Scientist: The target is a DUF3240 domain-containing protein, or one domain of it: MKLLIITAVSAFEKEIKSILRKAEVKVFSYQEVKGFRDNSEESVGSNWFAGETNERESLLFYAFVKKENVDHVFSLVEKFNNGQETLSKVHLVVMDIERSI

The starting design is an antibody Fv: VH: EVQLVESGGGLVQPGGSLRLSCAASGFTISDYYMNWVRQAPGKGLEWVGQILGFEDVITTHYAESVKGRFTISRDDSKNSLYLQMNSLKTEDTAVYYCARADPNYGFAFDYWGQGTTVTVSS VL: DIVMTQTPLSLSVTPGQPASISCKSSQSLLGYLGNNFLNWVLQKPGQSPQRLIYEASNRFSGVPDRFSGSGSGTDFTLKISRVEAEDVGVYYCMQSYSRPTFGQGTKLEIK

Structure prediction before any mutation:
């Protein structure tokens, strides 16, 4: 079993749920979070005078998944990210579980 | 056995409409990313668009040359893919193929149909 | 869109001799898992396209071992070690990294 963590802007909620179902990840949890990015390197010419916030409505998903389903989730997330015209990406982390009940 | 069979091609005047069908067998169409690819006479392959997603969450993408004129849909109960082509132009004249993209093969197109011919002329 | 560039566009080969086709992409096709989203497709005369190579170097089942793919990132090569008459057709590289795009095709003929 592995721990799967997914973060993305809230606009991708339905797509992430669809990816998880397609990868046979049937049980997962998620919550609303604020996403923050310091854009000082990117904002000098484009964002500085716009007065925009660096916070975004985001989601955090987490699930306990079988190792064999992890690569399937990675592939589907990668295909989704590469098909998007926007800079927003779904981020995915997989962690080993030392112990669980 | 995996098969894809296109139909619905024909002769149509510029500005006209045509609907292509792709009947799939040997697999469940909603488990794969499905694509339309076309080939003008004497030319190379050109990707037209794709439909991806699972159940009620469906995403389509289109080549810029057809965006706004072509619509891809699928009917999971009939295991079929469709291409609705509106406002047809002479440059849309081509053989149209449906192709399956398999996640297990890096989304390579592992099966292709035989193609259906669309001719747009006055 | 990712531009795929093939060279040569035409190739005339004596039977039994090797052939080599280059494909270059306008950006890297290397994925998260270390795989390359570069595929090769063959269209024989009068036929629909058929699968050949996936993920740069893997042959699909039924593809003869005289076909080999190599490369990574932006530069890829398809090699045929001994060309046979049945290998005649147009070879396309295709990227599956993003919205799919094809190279221009390389027409292989027998001298």
């Amino acid at each position: 079993m592995k721990l799967l963590i997914i973060t993305a802007v809230s606009a991708f909620e339905k797509e992430i749920k669809s990816i998880l179902r397609k990868a046979e990840v049937k049980v997962f949890s998620y919550q609303e979070v604020k996403g923050f990015r310091d854009n000082s390197e990117e904002s000098v010419g484009s964002n500085w005078f716009a007065g925009e916030t660096n916070e975004r409505e985001s989601l955090l998903f987490y699930a306990f998944v079988k190792k064999e389903n992890v690569d399937h989730v990675f592939s589907l997330v990668e295909k989704f990210n590469n098909g998007q015209e926007t800079l927003s990406k779904v981020h995915l982390v997989v962690m080993d579980i030392e112990r669980s009940i | 056995e995996v098969q894809l069979v296109e139909s619905g091609g024909g002769l149509v005047q510029p500005g006209g409409s045509l609907r292509l069908s792709c009947a799939a067998s040997g697999f469940t169409i909603s488990d794969y990313y499905m694509n339309w690819v076309r080939q003008a006479p004497g030319k190379g392959l050109e990707w037209v668009g794709q439909i991806l997603g699972f159940e009620d969450v469906i995403t389509t993408h289109y080549a810029e040359s057809v965006k706004g004129r072509f619509t891809i849909s699928r009917d999971d109960s009939k295991n079929s893919l469709y291409l609705q082509m509106n406002s047809l132009k002479t440059e849309d004249t081509a053989v149209y193929y449906c192709a399956r993209a398999d996640p297990n093969y890096g989304f390579a197109f592992d099966y292709w149909g035989q193609g259906t011919t669309v001719t747009v002329s006055s | 869109d990712i531009v795929m560039t093939q060279t040569p566009l035409s190739l005339s080969v004596t039977p039994g001799q090797p052939a080599s086709i280059s494909c270059k992409s306008s950006q890297s096709l290397l994925g998260y898992l270390g795989n390359n989203f570069l595929n090769w497709v063959l269209q024989k005369p009068g036929q629909s396209p058929q699968r050949l190579i996936y993920e740069a170097s893997n042959r699909f089942s039924g593809v003869p071992d005289r076909f080999s793919g190599s490369g990574s990132g932006t530069d890829f090569t398809l090699k045929i070690s001994r060309v046979e008459a049945e290998d005649v057709g147009v070879y396309y590289c295709m990227q599956s990294y993003s919205r799919p795009t094809f190279g221009q095709g390389t027409k292989l003929e027998i001298k």

How does it sit?

Colleague: The structures and the shifts in binding are all computed, not measured. Numbering runs sequentially along each chain; antibody residues are marked heavy or light, and the rest are the target's.

Heavy CDR-H2 lies along the helical stretch from Lys14 to Lys22. Heavy Tyr33, heavy Phe107 and the light loops CDR-L1 and CDR-L3 meet another, from Asp71 to Gly83. Just beyond, Glu85 forms salt bridges with heavy Lys67 and light Arg99.

Scientist: What happens with heavy F54T and light F37K?

Colleague: Computed binding goes down sharply. Heavy Phe54 normally rests against Arg21 and Lys22, and light Phe37 against Glu78. The mutant has no reliable placement, so lost aromatic packing is only a plausible explanation.

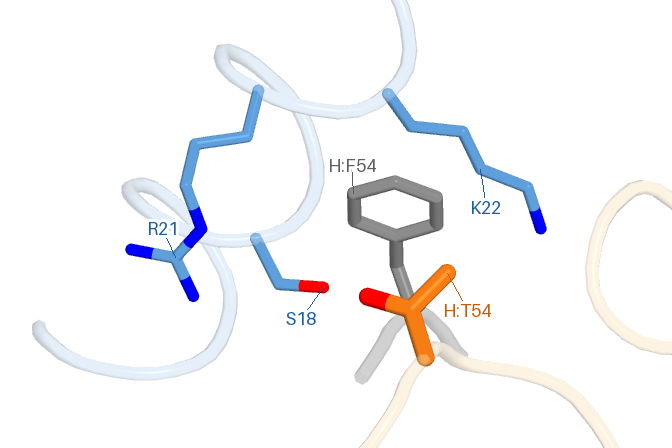
Heavy F54T overlaid on the earlier pose, with the old side chain gray, the new one orange, and target Ser18, Arg21 and Lys22 blue. Throughout, dashed lines are the polar contacts of just the one model drawn; a bond that most other predictions lack is treated as absent in the text.

Scientist: And light Y32P with light Y97F?

Colleague: That is expected to be a much weaker binder, with an uncertain pose. Light Tyr32 hydrogen-bonds to Asn81 and, through its backbone, Glu78; the backbone of light Tyr97 bonds to Asn82. Proline may distort CDR-L1, though either change could contribute.

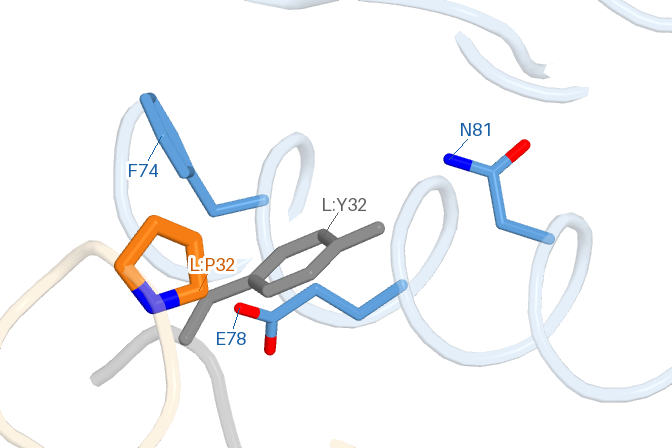
Light Y32P beside target Phe74, Glu78 and Asn81.

Scientist: What about light S96W and S98D?

Colleague: The modelled interface deteriorates badly, leaving no dependable structure. Both CDR-L3 serines make backbone hydrogen bonds to Lys79, and such a close approach may leave little room for bulk or charge.

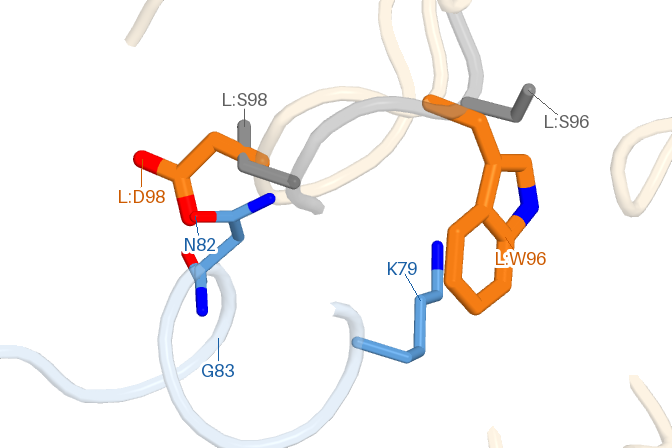
Light S96W and S98D overlaid near target Lys79, Asn82 and Gly83.

Scientist: How do heavy S30Y, Y33D and F107Y fare?

Colleague: Computed binding stays about level, and they aren't kept. Heavy Asp33 trades packing against Leu76 and Lys79 for a salt bridge to Lys79. Heavy Tyr107 keeps Lys79 but leaves Ser75, and heavy Tyr30 finds no lasting partner. Losses in CDR-H2, including heavy Glu55's bridge to Arg21, may offset the new charge pair.

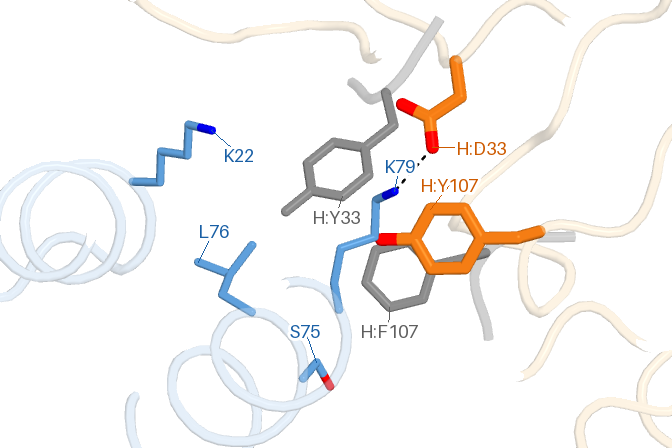
Heavy Y33D and F107Y with target Ser75, Leu76 and Lys79.

Scientist: Suppose heavy Y33F comes with light F37Y.

Colleague: The mutant is expected to bind about equally well, so the starting design stays. Light Tyr37, with its added hydroxyl, hydrogen-bonds to Glu78 instead of packing there. Meanwhile, heavy Phe33 loses Leu76, and light Tyr32 loses its Glu78 packing and Asn81 bond.

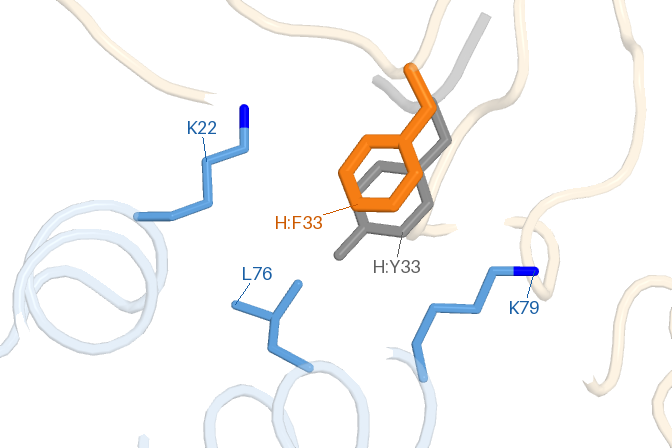
Heavy Y33F with target Lys22, Leu76 and Lys79.

Scientist: And heavy F107L with light Y97N?

Colleague: Computed binding goes far down, and the pose is unresolved. Heavy Phe107 lies against Ser75 and Lys79, and light Tyr97 against Asn82. Smaller side chains may cover that helix less well.

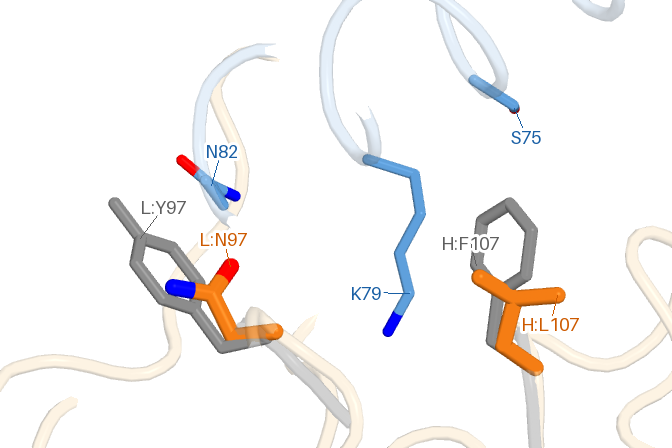
Heavy F107L and light Y97N overlaid near target Ser75, Lys79 and Asn82.

Scientist: What do light L30V and F37Y do?

Colleague: The modelled interface improves greatly, making this the best design so far. Light Tyr37 now hydrogen-bonds to Glu78 while retaining the packing, and light Val30 grazes Glu78, where leucine had no stable contact. Heavy His61 and light Arg99 gain contacts with Gly83, although heavy Glu64 nears the similarly charged Glu85. Since light F37Y brings no gain alongside heavy Y33F, the credit belongs to this pair.

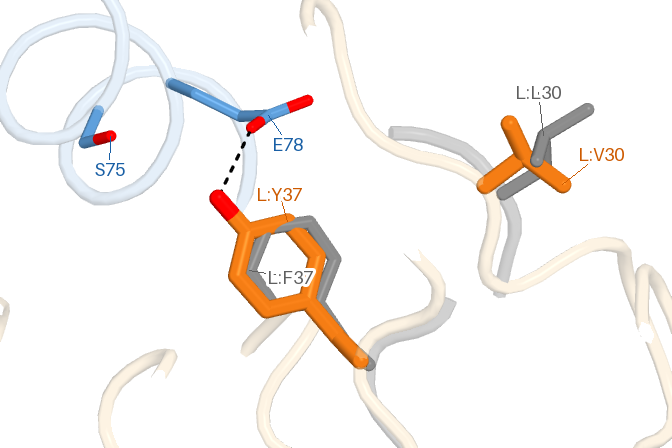
Light L30V and F37Y beside target Ser75 and Glu78.

Scientist: From there, what about heavy F54H and T59S with light Y97H?

Colleague: A much weaker binder is expected, with no trustworthy pose. Beforehand, heavy Phe54 rests on Lys22, light Tyr97 meets Asn82, and heavy Thr59 only brushes the target. Histidine's smaller, more polar ring may be a poor substitute.

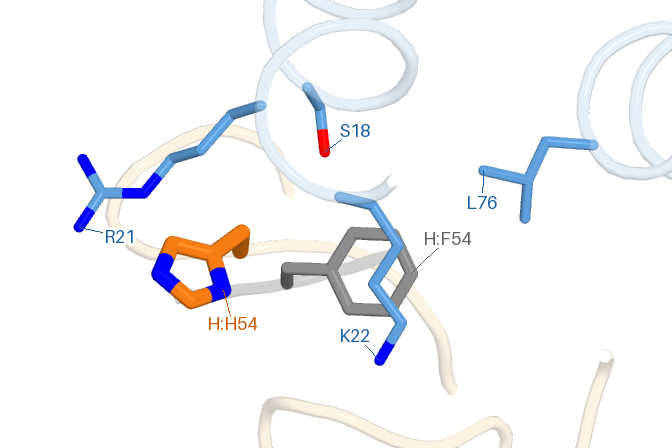
Heavy F54H with target Ser18, Arg21 and Lys22.

Scientist: And heavy G53P with light S96Q?

Colleague: Computed binding goes up, and both are carried forward. Heavy Pro53 presses against Lys22, where glycine had no regular contact. Light Gln96 keeps the backbone bond to Lys79 and adds a hydrogen bond there, plausibly through its longer reach. Heavy Phe54 also moves from Lys22 to Glu15, Ile19 and Phe80, a partly hydrophobic patch suited to its ring.

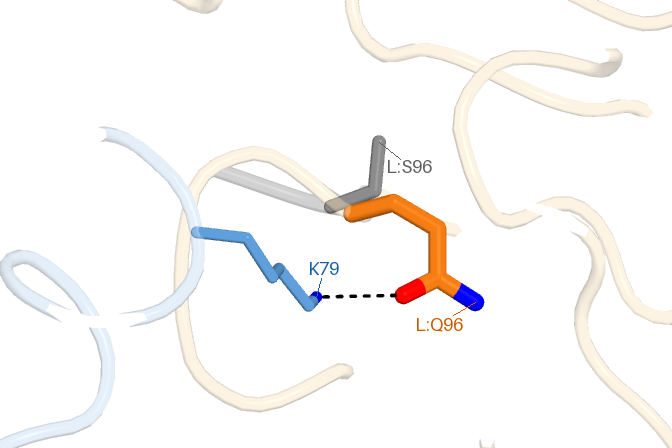
Light S96Q beside target Lys79.

Scientist: How about heavy D56E with light Y97Q and R99N?

Colleague: The modelled interface deteriorates severely. The original residues all engage the target: heavy Asp56 at Lys14, light Tyr97 at Asn82, and light Arg99 at Gly83 and Glu85. Without a credible mutant pose, the cause stays open.

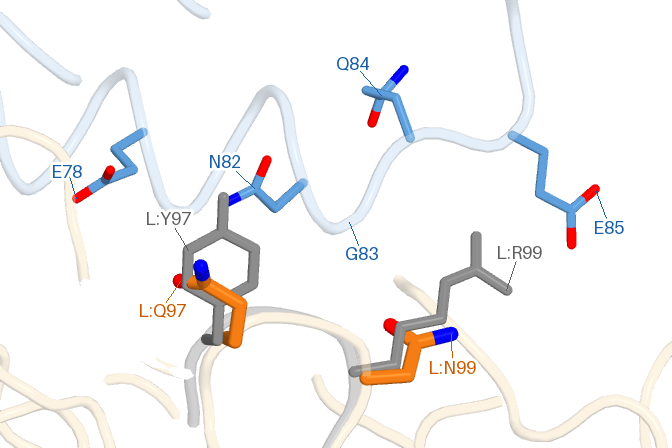
Light Y97Q and R99N overlaid near target Asn82, Gly83 and Glu85.

Scientist: What follows from heavy D31G and light Y32K?

Colleague: Computed binding goes down steeply, and the placement is uncertain. Heavy Asp31's backbone bonds to Lys22, while light Tyr32 covers Phe74 and Glu78. Glycine may loosen its loop, and lysine lacks tyrosine's flat packing surface.

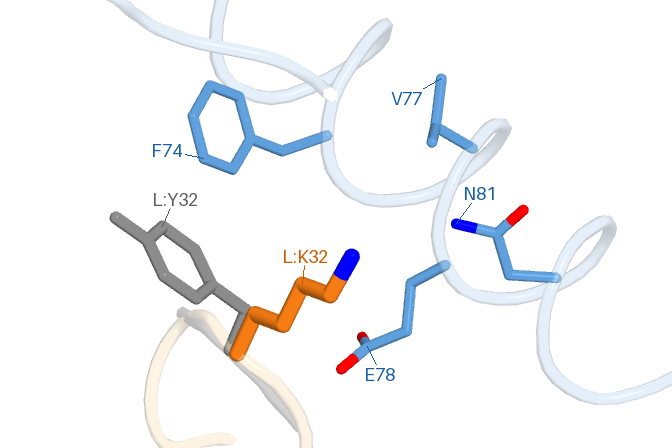
Light Y32K overlaid near target Phe74, Glu78 and Asn81.

Scientist: And heavy N104Y with light Y32R?

Colleague: This is expected to be a far weaker binder. The antibody shifts, and neither new residue holds the target. Heavy Asn104 only skims His72 to begin with, so losing light Tyr32's grip on Phe74 and Glu78 seems the likelier cause, though it isn't isolated.

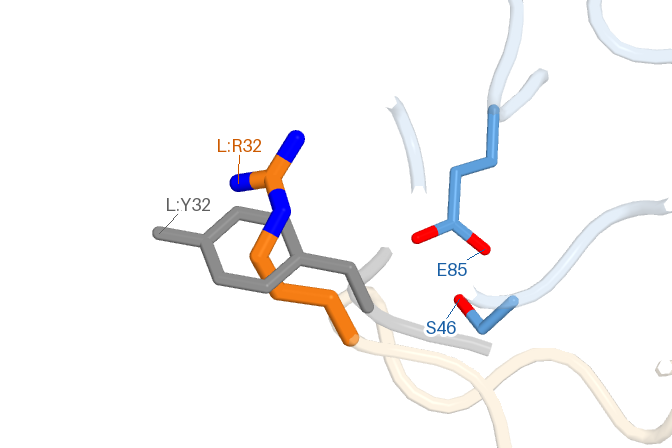
Light Y32R near target Ser46 and Glu85, with the old binder overlaid on the new pose.

Scientist: What about light R99F and P100N?

Colleague: Computed binding goes down. Light Phe99 stays against Gly83 and gains a backbone bond to Lys79, but gives up the Glu85 bridge and Gly83 hydrogen bond. Light Asn100, like proline, hardly reaches Lys79. CDR-H2 also loses backbone bonds to Lys14 and Ser18, and new bonds elsewhere apparently don't compensate.

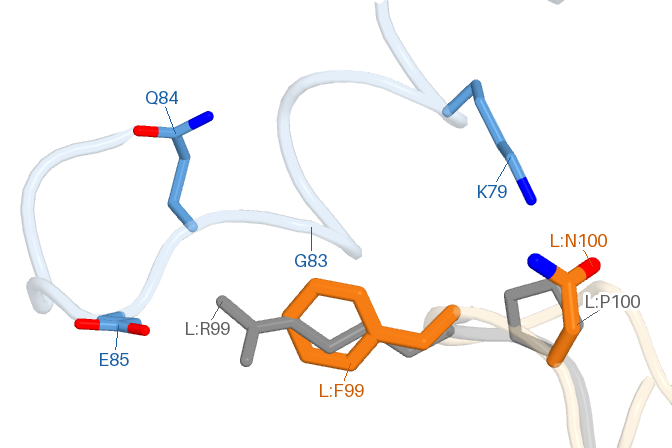
Light R99F and P100N with target Lys79, Gly83 and Glu85.

Scientist: Take heavy Y33W and N104D with light L33F.

Colleague: The modelled interface deteriorates. The larger rings find the same partners as before: Leu76 for heavy Trp33, and Asp71 and Phe74 for light Phe33. Heavy Asp104 makes no lasting contact, and heavy Pro103 loses Leu76. These small differences don't clearly explain the decline.

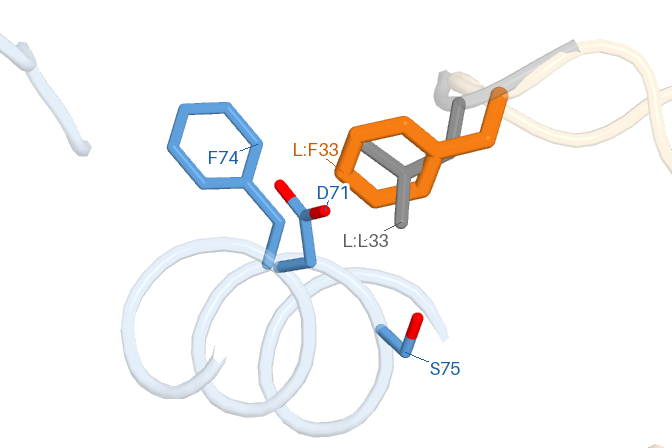
Light L33F beside target Asp71, Phe74 and Ser75.

Scientist: And heavy P53E and V57Q with light Y32H?

Colleague: Computed binding goes down a long way, with no settled pose. Heavy Pro53 leans on Lys22, heavy Val57 on Lys14 and Glu15, and light Tyr32 on Phe74 and Glu78. More polar replacements may undermine packing on both helices.

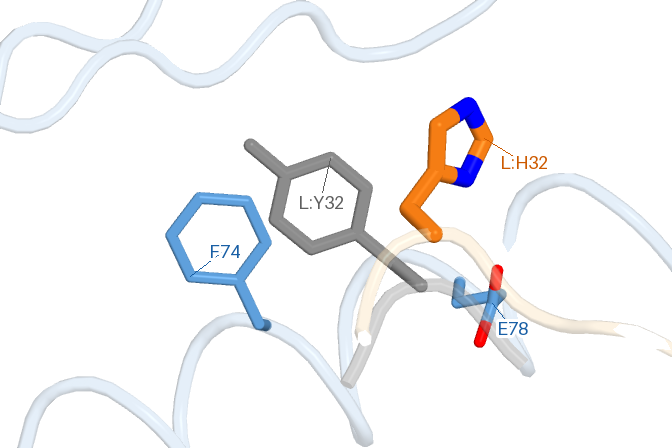
Light Y32H beside target Phe74 and Glu78.

Scientist: How do heavy I29V and P103Y fare with light R99L?

Colleague: The mutant is expected to be a stronger binder and becomes the best design so far. Heavy Tyr103 lies against His72 and Ser75, whereas proline met Leu76. Light Leu99 keeps only the Gly83 packing, heavy position 29 stays off the target, and heavy Asp56 loses its Lys14 bond. The new aromatic packing may outweigh the losses, and light Arg99's salt bridge appears dispensable here.

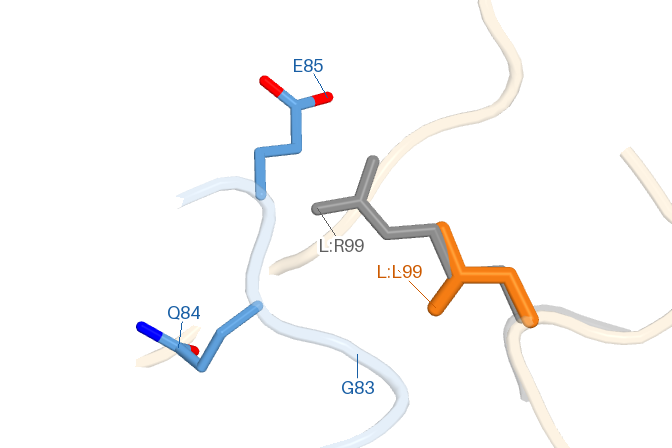
Light R99L with target Gly83, Gln84 and Glu85.

Scientist: What about heavy I58S and Y103D with light L99P?

Colleague: Computed binding goes down. Heavy Asp103 replaces the ring's packing with a Lys22 salt bridge, a His72 hydrogen bond and contact with Leu76. Light Pro99 still meets Gly83, and heavy position 58 remains unengaged. However, heavy Phe54 leaves Glu15 and Ile19 for Arg21 and Lys22, and heavy Tyr33 loses Lys79. The new polar contacts may not repay that rearranged packing.

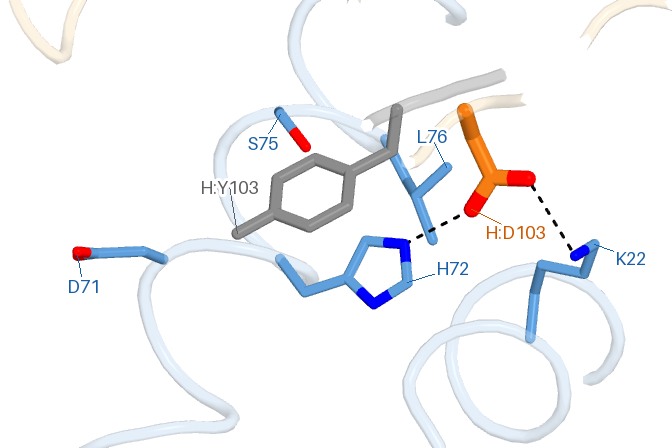
Heavy Y103D with target Lys22, His72, Ser75 and Leu76.

Scientist: Which design is best overall?

Colleague: The one carrying heavy I29V, G53P and P103Y with light L30V, F37Y, S96Q and R99L. Its interface is confidently modelled, and it is expected to be a much stronger binder than the start: VH: EVQLVESGGGLVQPGGSLRLSCAASGFTVSDYYMNWVRQAPGKGLEWVGQILPFEDVITTHYAESVKGRFTISRDDSKNSLYLQMNSLKTEDTAVYYCARADYNYGFAFDYWGQGTTVTVSS VL: DIVMTQTPLSLSVTPGQPASISCKSSQSLVGYLGNNYLNWVLQKPGQSPQRLIYEASNRFSGVPDRFSGSGSGTDFTLKISRVEAEDVGVYYCMQQYSLPTFGQGTKLEIK

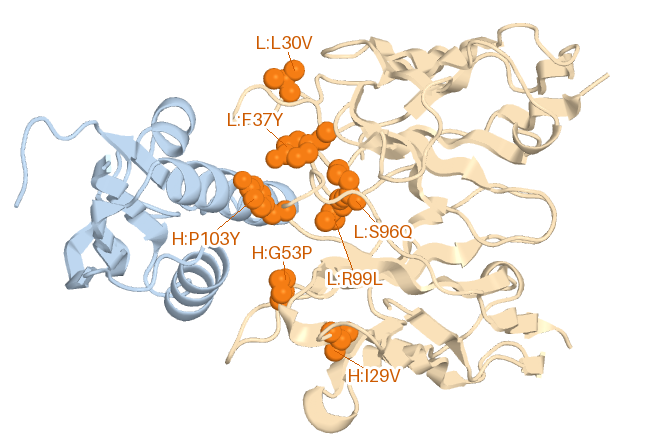
The final complex, with the target pale blue, the binder pale orange and side chains that differ from the start as orange spheres.

Scientist: So what does this target want from a binder?

Colleague: The predictions favor packing across both helices, supported by hydrogen bonds. That means heavy Pro53 against Lys22, with aromatic rings elsewhere: heavy Phe54 at Ile19 and Phe80, heavy Tyr103 at His72 and Ser75, heavy Phe107 near Lys79, and light Tyr32 at Phe74 and Glu78. Neutral polar partners suit the charged residues, with light Tyr37 bonding to Glu78 and light Gln96 to Lys79. Leucine suffices at light position 99, while heavy Glu55, Asp102 and Lys67 supply salt bridges to Arg21, Lys22 and Glu85, respectively.

They disfavor replacing heavy Phe54, light Tyr32 or light Tyr97, as every such mutant is expected to bind far more weakly. Swapping heavy Tyr33 or Tyr103 for aspartate gains a salt bridge but no predicted advantage. Because the changes all come in combinations, each single-position preference remains an inference.